The binder covers a patch of β-strands and adjoining loops on a lysozyme inhibitor from Xanthomonadaceae, a surface where nonpolar side chains lie among charged and polar ones. The binder is a nanobody (VHH) of 113 residues, numbered sequentially along its chain rather than by an antibody scheme.

Target sequence: MDRKLYLSSLFLVAMSGACLAGEKNGENWLVGTWVLCEDPDNSPKDSLQFNADGTGLSIRSKGNIELLHRHSGQDVQLLANANGYAIPIQLKASESFDKLMLYSEKTKNTSIYVRDDSPLAKDCSVK

Starting binder: QVQLQESGGGLVQAGGSLRLSCAASGNIPSDAIMGWYRQAPGKEREFVAAINYFGSAIYADSVKGRFTISRDNAKNTVYLQMNSLKPEDTAVYYCASGLGKYWGQGTQVTVSS

Here is the predicted structure of the unmutated complex.
Amino acid sequence: MDRKLYLSSLFLVAMSGACLAGEKNGENWLVGTWVLCEDPDNSPKDSLQFNADGTGLSIRSKGNIELLHRHSGQDVQLLANANGYAIPIQLKASESFDKLMLYSEKTKNTSIYVRDDSPLAKDCSVK
Amino acid sequence: QVQLQESGGGLVQAGGSLRLSCAASGNIPSDAIMGWYRQAPGKEREFVAAINYFGSAIYADSVKGRFTISRDNAKNTVYLQMNSLKPEDTAVYYCASGLGKYWGQGTQVTVSS
């Protein structure tokens, strides 16, 4: 199973969070809502919501998917509960922690998520 | 180096209960997502349950309501309480860490009718 393609198809969701301004010091930079910003694989739009207790959601038009998440440095690990199947997904943060990058082994493309409250969200190629 | 060590498997009658343990050691991060998987003969390994450092869990639909995953962070140990066991729960149960990077040796659970 191509776990990165599965993320692309599973994690296309909307939504919002008021991730209020605050310094993303250390270990909580992931908490908040991230929207699909660049998607060379042309997947449906989605959002990733990460909670401080290590839970999260992929918010999609077809329904939400429960997540567990963990990060260490720039490495982000997700475990998605897709209809009772656990799908492990790895993302890489940019050096400034303002992007999450999902590489697809199948397509050799990289999808990019940005925070919904980031200035970067205004220039996304995904509408 | 030293990995995951399961215990607590055995033979039990349908409707019975078992509690599995998985002791983690070595280079496994203390905040790793930990999980239980199982494999019946001739079948692919399937997900059972996973738990994060804060105690939040996700479950396969087939075990939801019957199985409970928990962890003791001080002991670096994960548990699987299996209630209302059915013959279809018969499998080798594996503890896993790092989203499948580290696996235990497995412990056999056999549920007789």

All structures and outcomes here are computed, and none has been confirmed by experiment.

In the starting complex, the binder's CDR1 loop lies against target Leu68, His69 and Arg70. CDR2 runs from the target's Asp53 and Gly54 across Leu68 and Leu79 to Asn81. CDR3 meets target Gln77, Leu79 and Pro88, while the binder's framework residue Phe47 rests on target Ala86. Each design modifies the baseline, meaning the best binder so far, and is compared with it.

## Design 1

Changing Asn52 to Thr in the binder's CDR2 gives a predicted loss. Asn52 hydrogen-bonds to the backbone of target Asp53 and Gly54 and packs on target Leu68. The shorter Thr rests on Gly54 and Leu68 without those bonds. Binder Ser56 picks up a bond to the Asp53 backbone, but this apparently does not compensate.

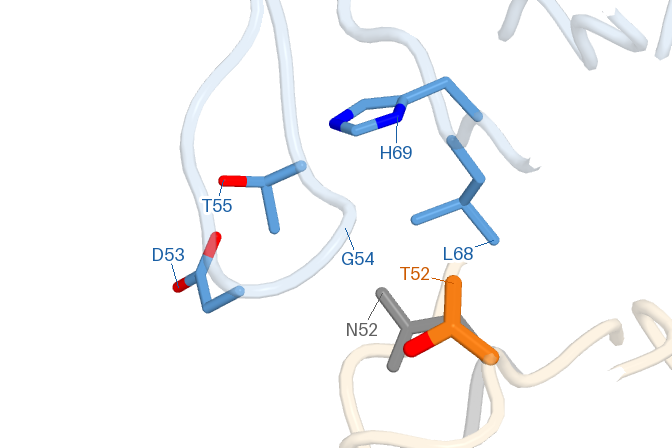
Asn52 to Thr beside target Asp53, Gly54 and Leu68, with the old side chain gray, the new one orange and the target's residues blue. The close-ups each come from a single predicted structure, whose polar contacts are dashed; the text follows the consensus of the predictions, so the two can differ.

## Design 2

Asp31 to Val, in CDR1, brings a large predicted loss. The binder's Asp31 lies against target Arg70 and forms a salt bridge with it, which a nonpolar Val cannot do. The variant has no reliable modelled pose, suggesting that this charge pair helps position the binder.

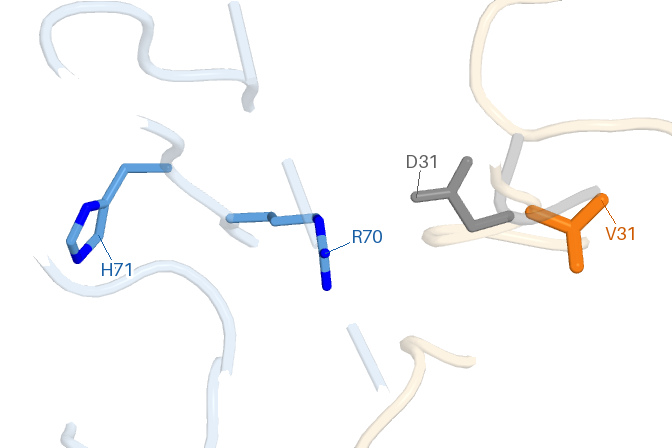
Asp31 to Val, with target Arg70 and His71.

## Design 3

Asp31 to Glu also produces a predicted loss, though a smaller one than Val. Glu keeps the negative charge but carries it one methylene farther out, and again the binder cannot be placed with confidence. The pairing with target Arg70 probably depends on reach as well as charge.

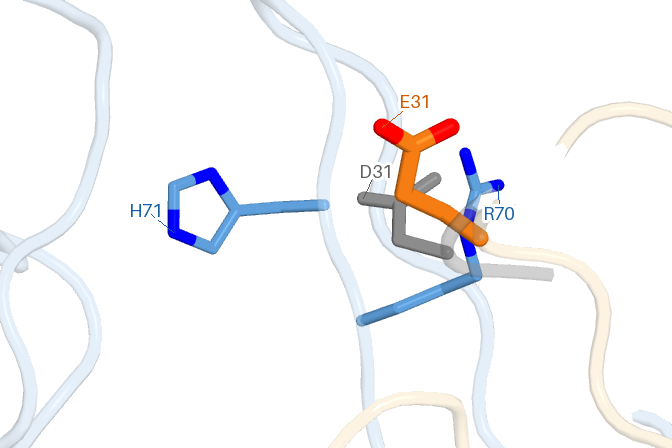
Asp31 to Glu, with target Arg70 and His71.

## Design 4

Pro29 to Ala in CDR1, together with Leu99 to Ile in CDR3, results in a predicted loss. In the baseline, binder Pro29 sits against target Arg70, and binder Leu99 against target Gln77, Leu79 and Pro88. Ala removes a ring that restrains the backbone, while Ile moves a branch closer to the main chain. The resulting pose is uncertain, and this design cannot separate the effects.

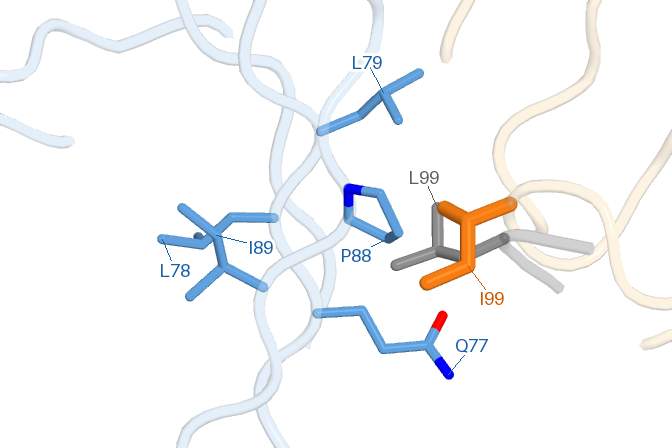
Leu99 to Ile near target Gln77, Leu79 and Pro88.

## Design 5

Asn52 to Lys and Ile58 to Leu, both in CDR2, give a large predicted loss. Lys puts a long, charged chain where the compact Asn bonds to the target backbone. Leu reshapes a side chain that lies on target Leu68, Leu79 and Asn81. No dependable complex emerges, and either change could be responsible.

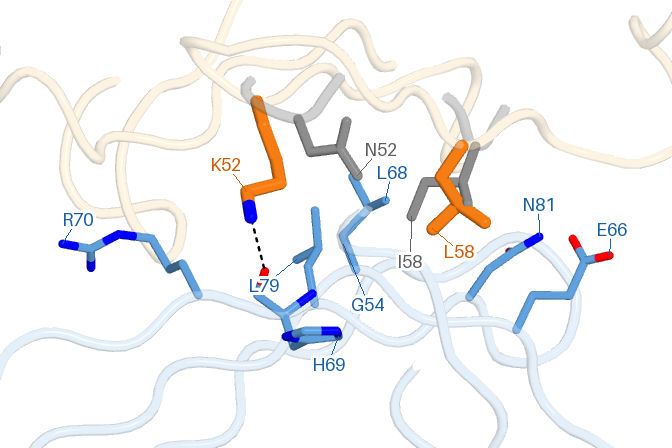
Asn52 to Lys and Ile58 to Leu, with target Gly54, Leu68, Leu79 and Asn81.

## Design 6

Phe54 to Gln, in CDR2, yields a predicted gain. Both side chains pack on target Asp53, and binder Ile58 now also reaches target Glu66. A polar amide plausibly suits an acidic loop better than an aromatic ring does, although no new hydrogen bond appears. Gln54 enters the baseline.

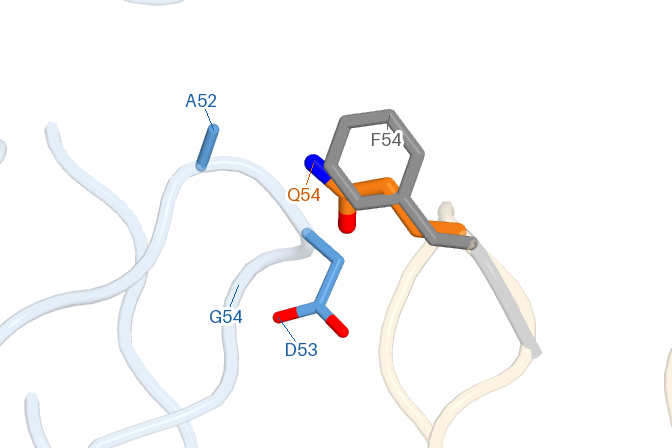
Phe54 to Gln beside target Ala52, Asp53 and Gly54.

## Design 7

A large predicted loss follows Asp31 to Leu combined with Ile33 to Thr, both in CDR1. Leu cannot form the salt bridge with target Arg70, and Thr offers a smaller, more polar surface where Ile33 covers target Leu68, His69 and Arg70. The pose becomes unreliable. Given design 2, losing Asp31 may be explanation enough, so little can be concluded about Thr33.

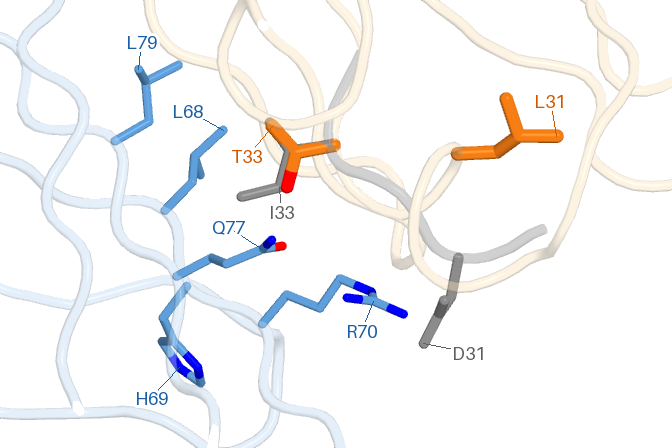
Asp31 to Leu and Ile33 to Thr, laid onto the earlier design's pose near target Leu68, His69 and Arg70.

## Design 8

Ser56 to Thr, in CDR2, leads to a predicted loss. The binder's Ser56 only grazes target Asp53, Thr55 and Leu68, whereas Thr packs against target Thr55. The added contact does not explain the result, though the extra methyl group may strain the local fit.

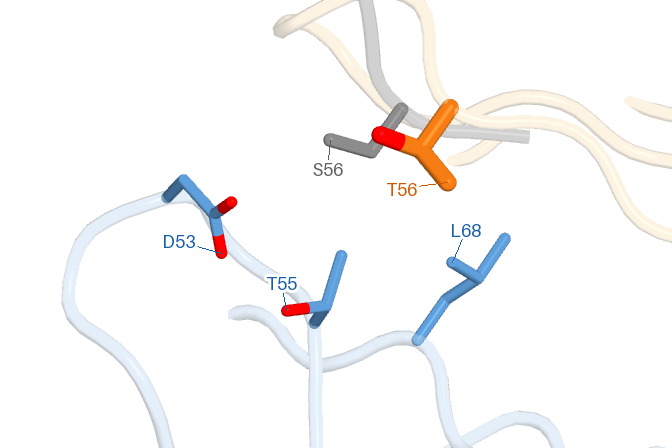
Ser56 to Thr near target Asp53, Thr55 and Leu68.

## Design 9

Asp31 to Glu in CDR1, paired with Tyr59 to Val in CDR2, causes a large predicted loss. Glu31 is already unfavorable alone in design 3. Binder Tyr59 hydrogen-bonds to target Asn81 through its backbone, which Val could in principle also do, so any harm from Val may be indirect. With no trustworthy pose, its share remains unclear.

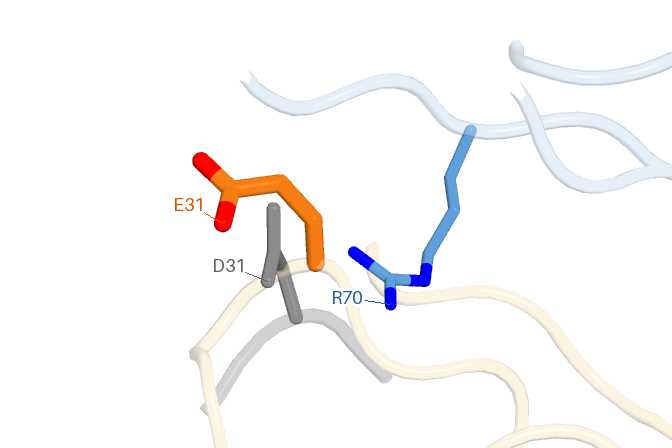
Asp31 to Glu beside target Arg70.

## Design 10

With Ile33 to Pro in CDR1 and Ser56 to Thr in CDR2, the predicted loss is large, and the binder finds no well-defined position. Pro replaces the side chain lying across target Leu68, His69 and Arg70, and also removes a backbone NH. This probably adds to the cost of Thr56 seen in design 8.

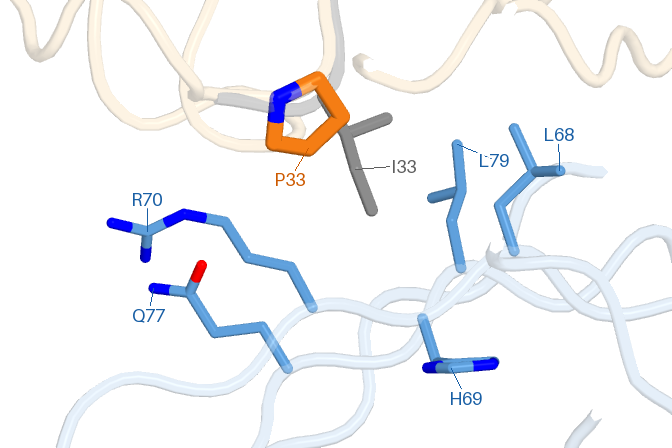
Ile33 to Pro, laid onto the earlier design's pose near target Leu68, His69 and Arg70.

## Design 11

Ile51 to Leu, in CDR2, registers as a predicted loss. Either side chain makes only glancing contact with target Leu68, so the contacts do not account for the difference. Ile51 may matter mainly for supporting the binder's own loop.

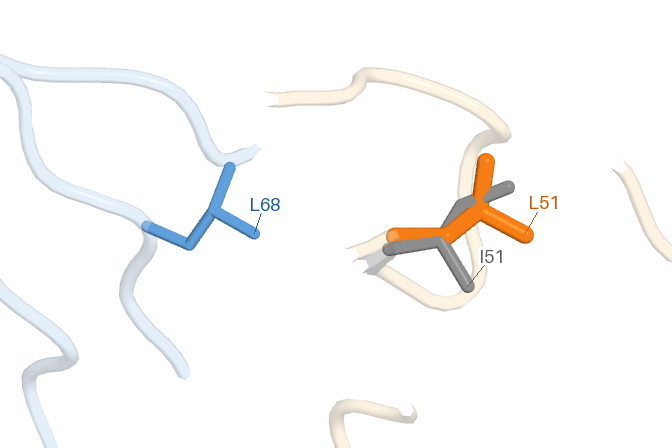
Ile51 to Leu, with target Leu68.

## Design 12

Ile33 to Leu in CDR1 and Asn52 to Ser in CDR2 leave the prediction essentially unchanged. Leu33 covers target Leu68, His69 and Arg70, just as Ile does. Ser52 keeps the hydrogen bond to the target's Asp53 backbone and still rests on Gly54, but gives up the bond to Gly54 and the packing on Leu68. The pair is tolerated but is not carried forward.

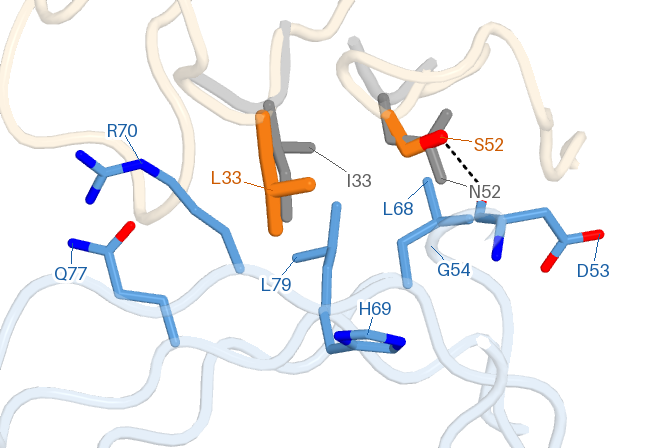
Ile33 to Leu and Asn52 to Ser, with target Asp53, Gly54, Leu68, His69 and Arg70.

## Design 13

Ile51 to Pro with Ile58 to Leu, both in CDR2, incurs a large predicted loss and leaves the binding mode unresolved. Binder Ile51 hardly meets the target, but a proline there could distort the base of the loop. Binder Ile58 lies on target Glu66, Leu68 and Asn81. Leu58 appears in this design and in design 5, each time with another change, so its own effect is unknown.

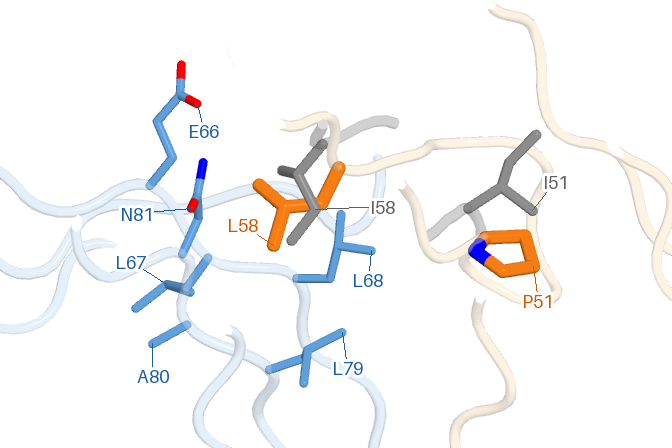
Ile51 to Pro and Ile58 to Leu near target Glu66, Leu68, Leu79 and Asn81.

## Design 14

Ile58 to Met in CDR2 and Gly100 to Glu in CDR3 together deliver a predicted gain. Met58 retains target Glu66, Leu68 and Asn81 and extends to Leu67 and Leu79, as a longer, flexible chain might be expected to do across neighboring strands. Glu100 packs on target Pro88, where Gly has no steady contact, while binder Leu99 loses its contact with target Leu79. Either change may contribute, and both join the baseline.

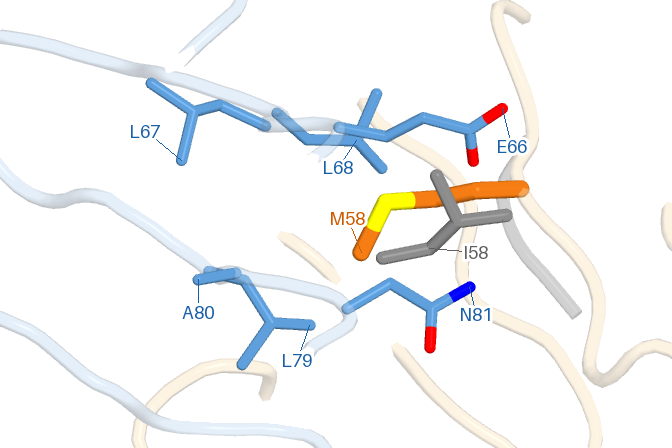
Ile58 to Met against target Glu66, Leu67, Leu68, Leu79 and Asn81.

## Design 15

Ser56 to Thr, made on the new baseline, gives a large predicted loss. Binder Ser56 now hydrogen-bonds to the backbone of target Asp53. Thr keeps that bond and adds packing on target Thr55, so no lost contact explains the outcome. As in design 8, the position seems to accommodate a branched side chain poorly.

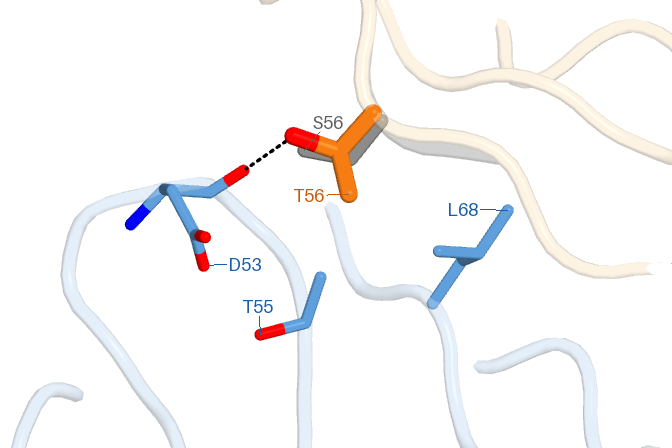
Ser56 to Thr, with target Asp53, Thr55 and Leu68.

## Design 16

Leu99 to Ile, in CDR3, has no appreciable predicted effect. Leu packs on target Gln77 and Gln90, and Ile on Gln77 and Pro88, while binder Glu100 loses its contact with Pro88. The exchange looks even, and Leu99 stays. This hints that Ala29 is the costly change in design 4, although the baseline differs.

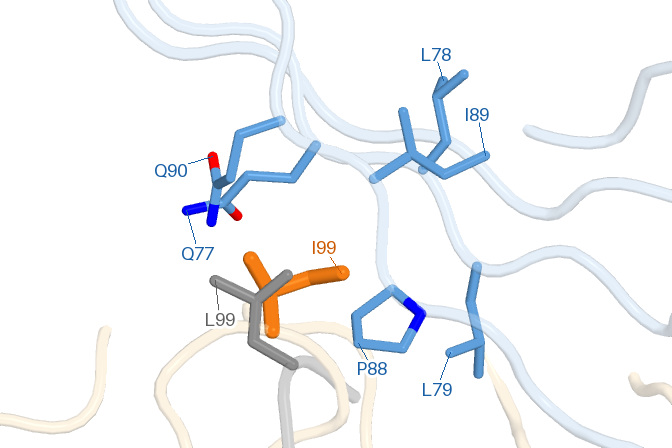
Leu99 to Ile near target Gln77, Pro88 and Gln90.

## Design 17

Pro29 to Asp in CDR1 and Ala50 to Tyr in CDR2 produce a large predicted loss, with no credible pose. In this baseline, binder Pro29 just brushes target Arg70, and binder Ala50 lightly touches target Leu68 and Leu79. A Tyr ring may be too bulky for that space, and Asp may loosen CDR1 despite offering a negative charge near Arg70. Neither is tested alone.

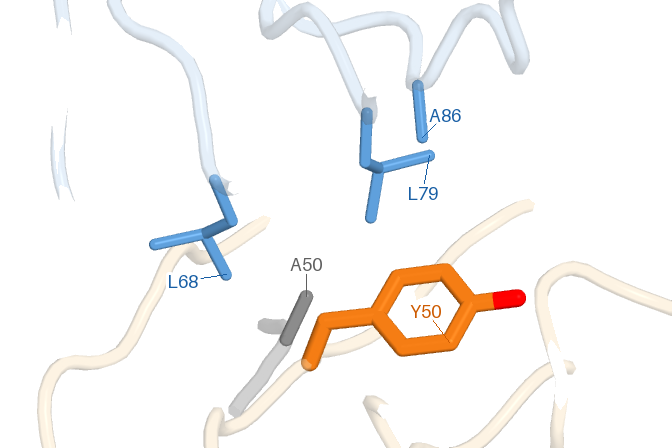
Ala50 to Tyr near target Leu68, Leu79 and Ala86.

## Design 18

Asn52 to Thr in CDR2, combined with Gly98 to Asp in CDR3, gives a predicted gain. Binder Gly98 only skims target Leu79 and Pro88, whereas Asp98 hydrogen-bonds to target Gln77. Thr52 loses the bond to the target's Gly54 backbone but packs on Gly54 and Leu68 and, unlike in design 1, keeps the bond to the Asp53 backbone. Asp98 is a plausible source of the gain, but it is not isolated, and Thr52 may behave differently on this baseline. Both changes are kept.

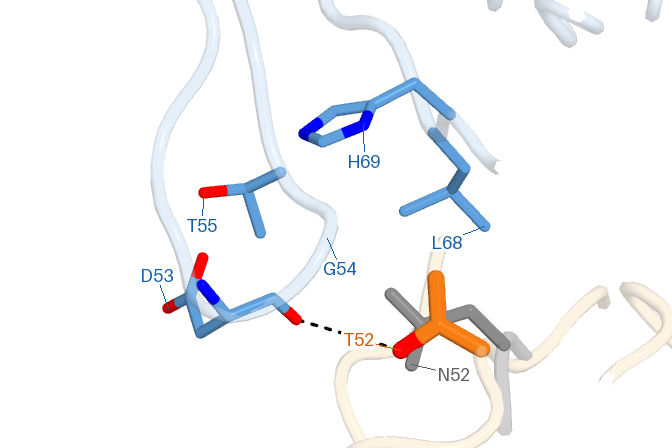
Asn52 to Thr beside target Asp53, Gly54 and Leu68.

## The resulting binder

Design 18 is the best overall, with a confidently modelled interface and a large predicted gain over the start. It carries Asn52 to Thr, Phe54 to Gln, Ile58 to Met, Gly98 to Asp and Gly100 to Glu.

Final binder: QVQLQESGGGLVQAGGSLRLSCAASGNIPSDAIMGWYRQAPGKEREFVAAITYQGSAMYADSVKGRFTISRDNAKNTVYLQMNSLKPEDTAVYYCASDLEKYWGQGTQVTVSS

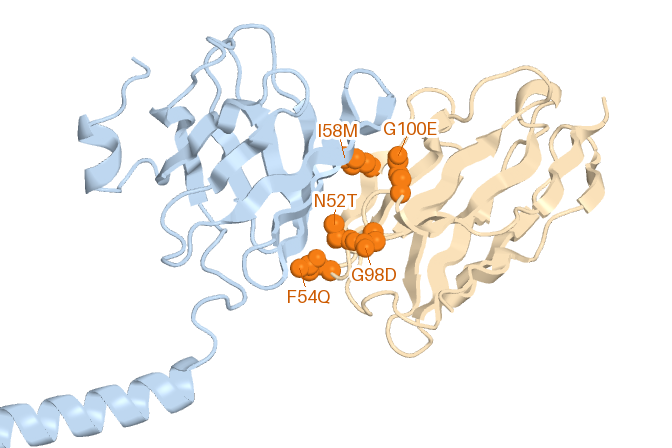
The whole final complex, with the target pale blue, the binder pale orange and the side chains that differ from the start as orange spheres.

## What the predictions favor

At target Arg70, the predictions favor a short acidic side chain: binder Asp31 forms the salt bridge, and every design that replaces it, even with Glu, fares worse. Beside it, Pro29 is best retained, and position 33 suits a sizable aliphatic residue, Ile or apparently Leu, lying over target Leu68, His69 and Arg70.

At the target's Asp53 loop, polar binder residues are favored: Gln rather than Phe at 54, Ser rather than Thr at 56, and a compact side chain at 52 that can bond to the Asp53 backbone. Across the strands, the best design uses Met58 to span target Leu68 and Leu79, with the backbone of binder Tyr59 bonded to target Asn81 and binder Phe47 on target Ala86. In CDR3 it offers a hydrogen-bond acceptor, Asp98, to target Gln77, and packs Leu99 and Glu100 on target Pro88; Ile serves about equally at 99. The support for Thr52, Met58, Asp98 and Glu100 comes only from paired changes.

The predictions argue against replacing binder Asp31, and against Thr56 or Leu51. Prolines at 33 or 51, Tyr50 and Lys52 also warrant caution, although each appears only alongside another change.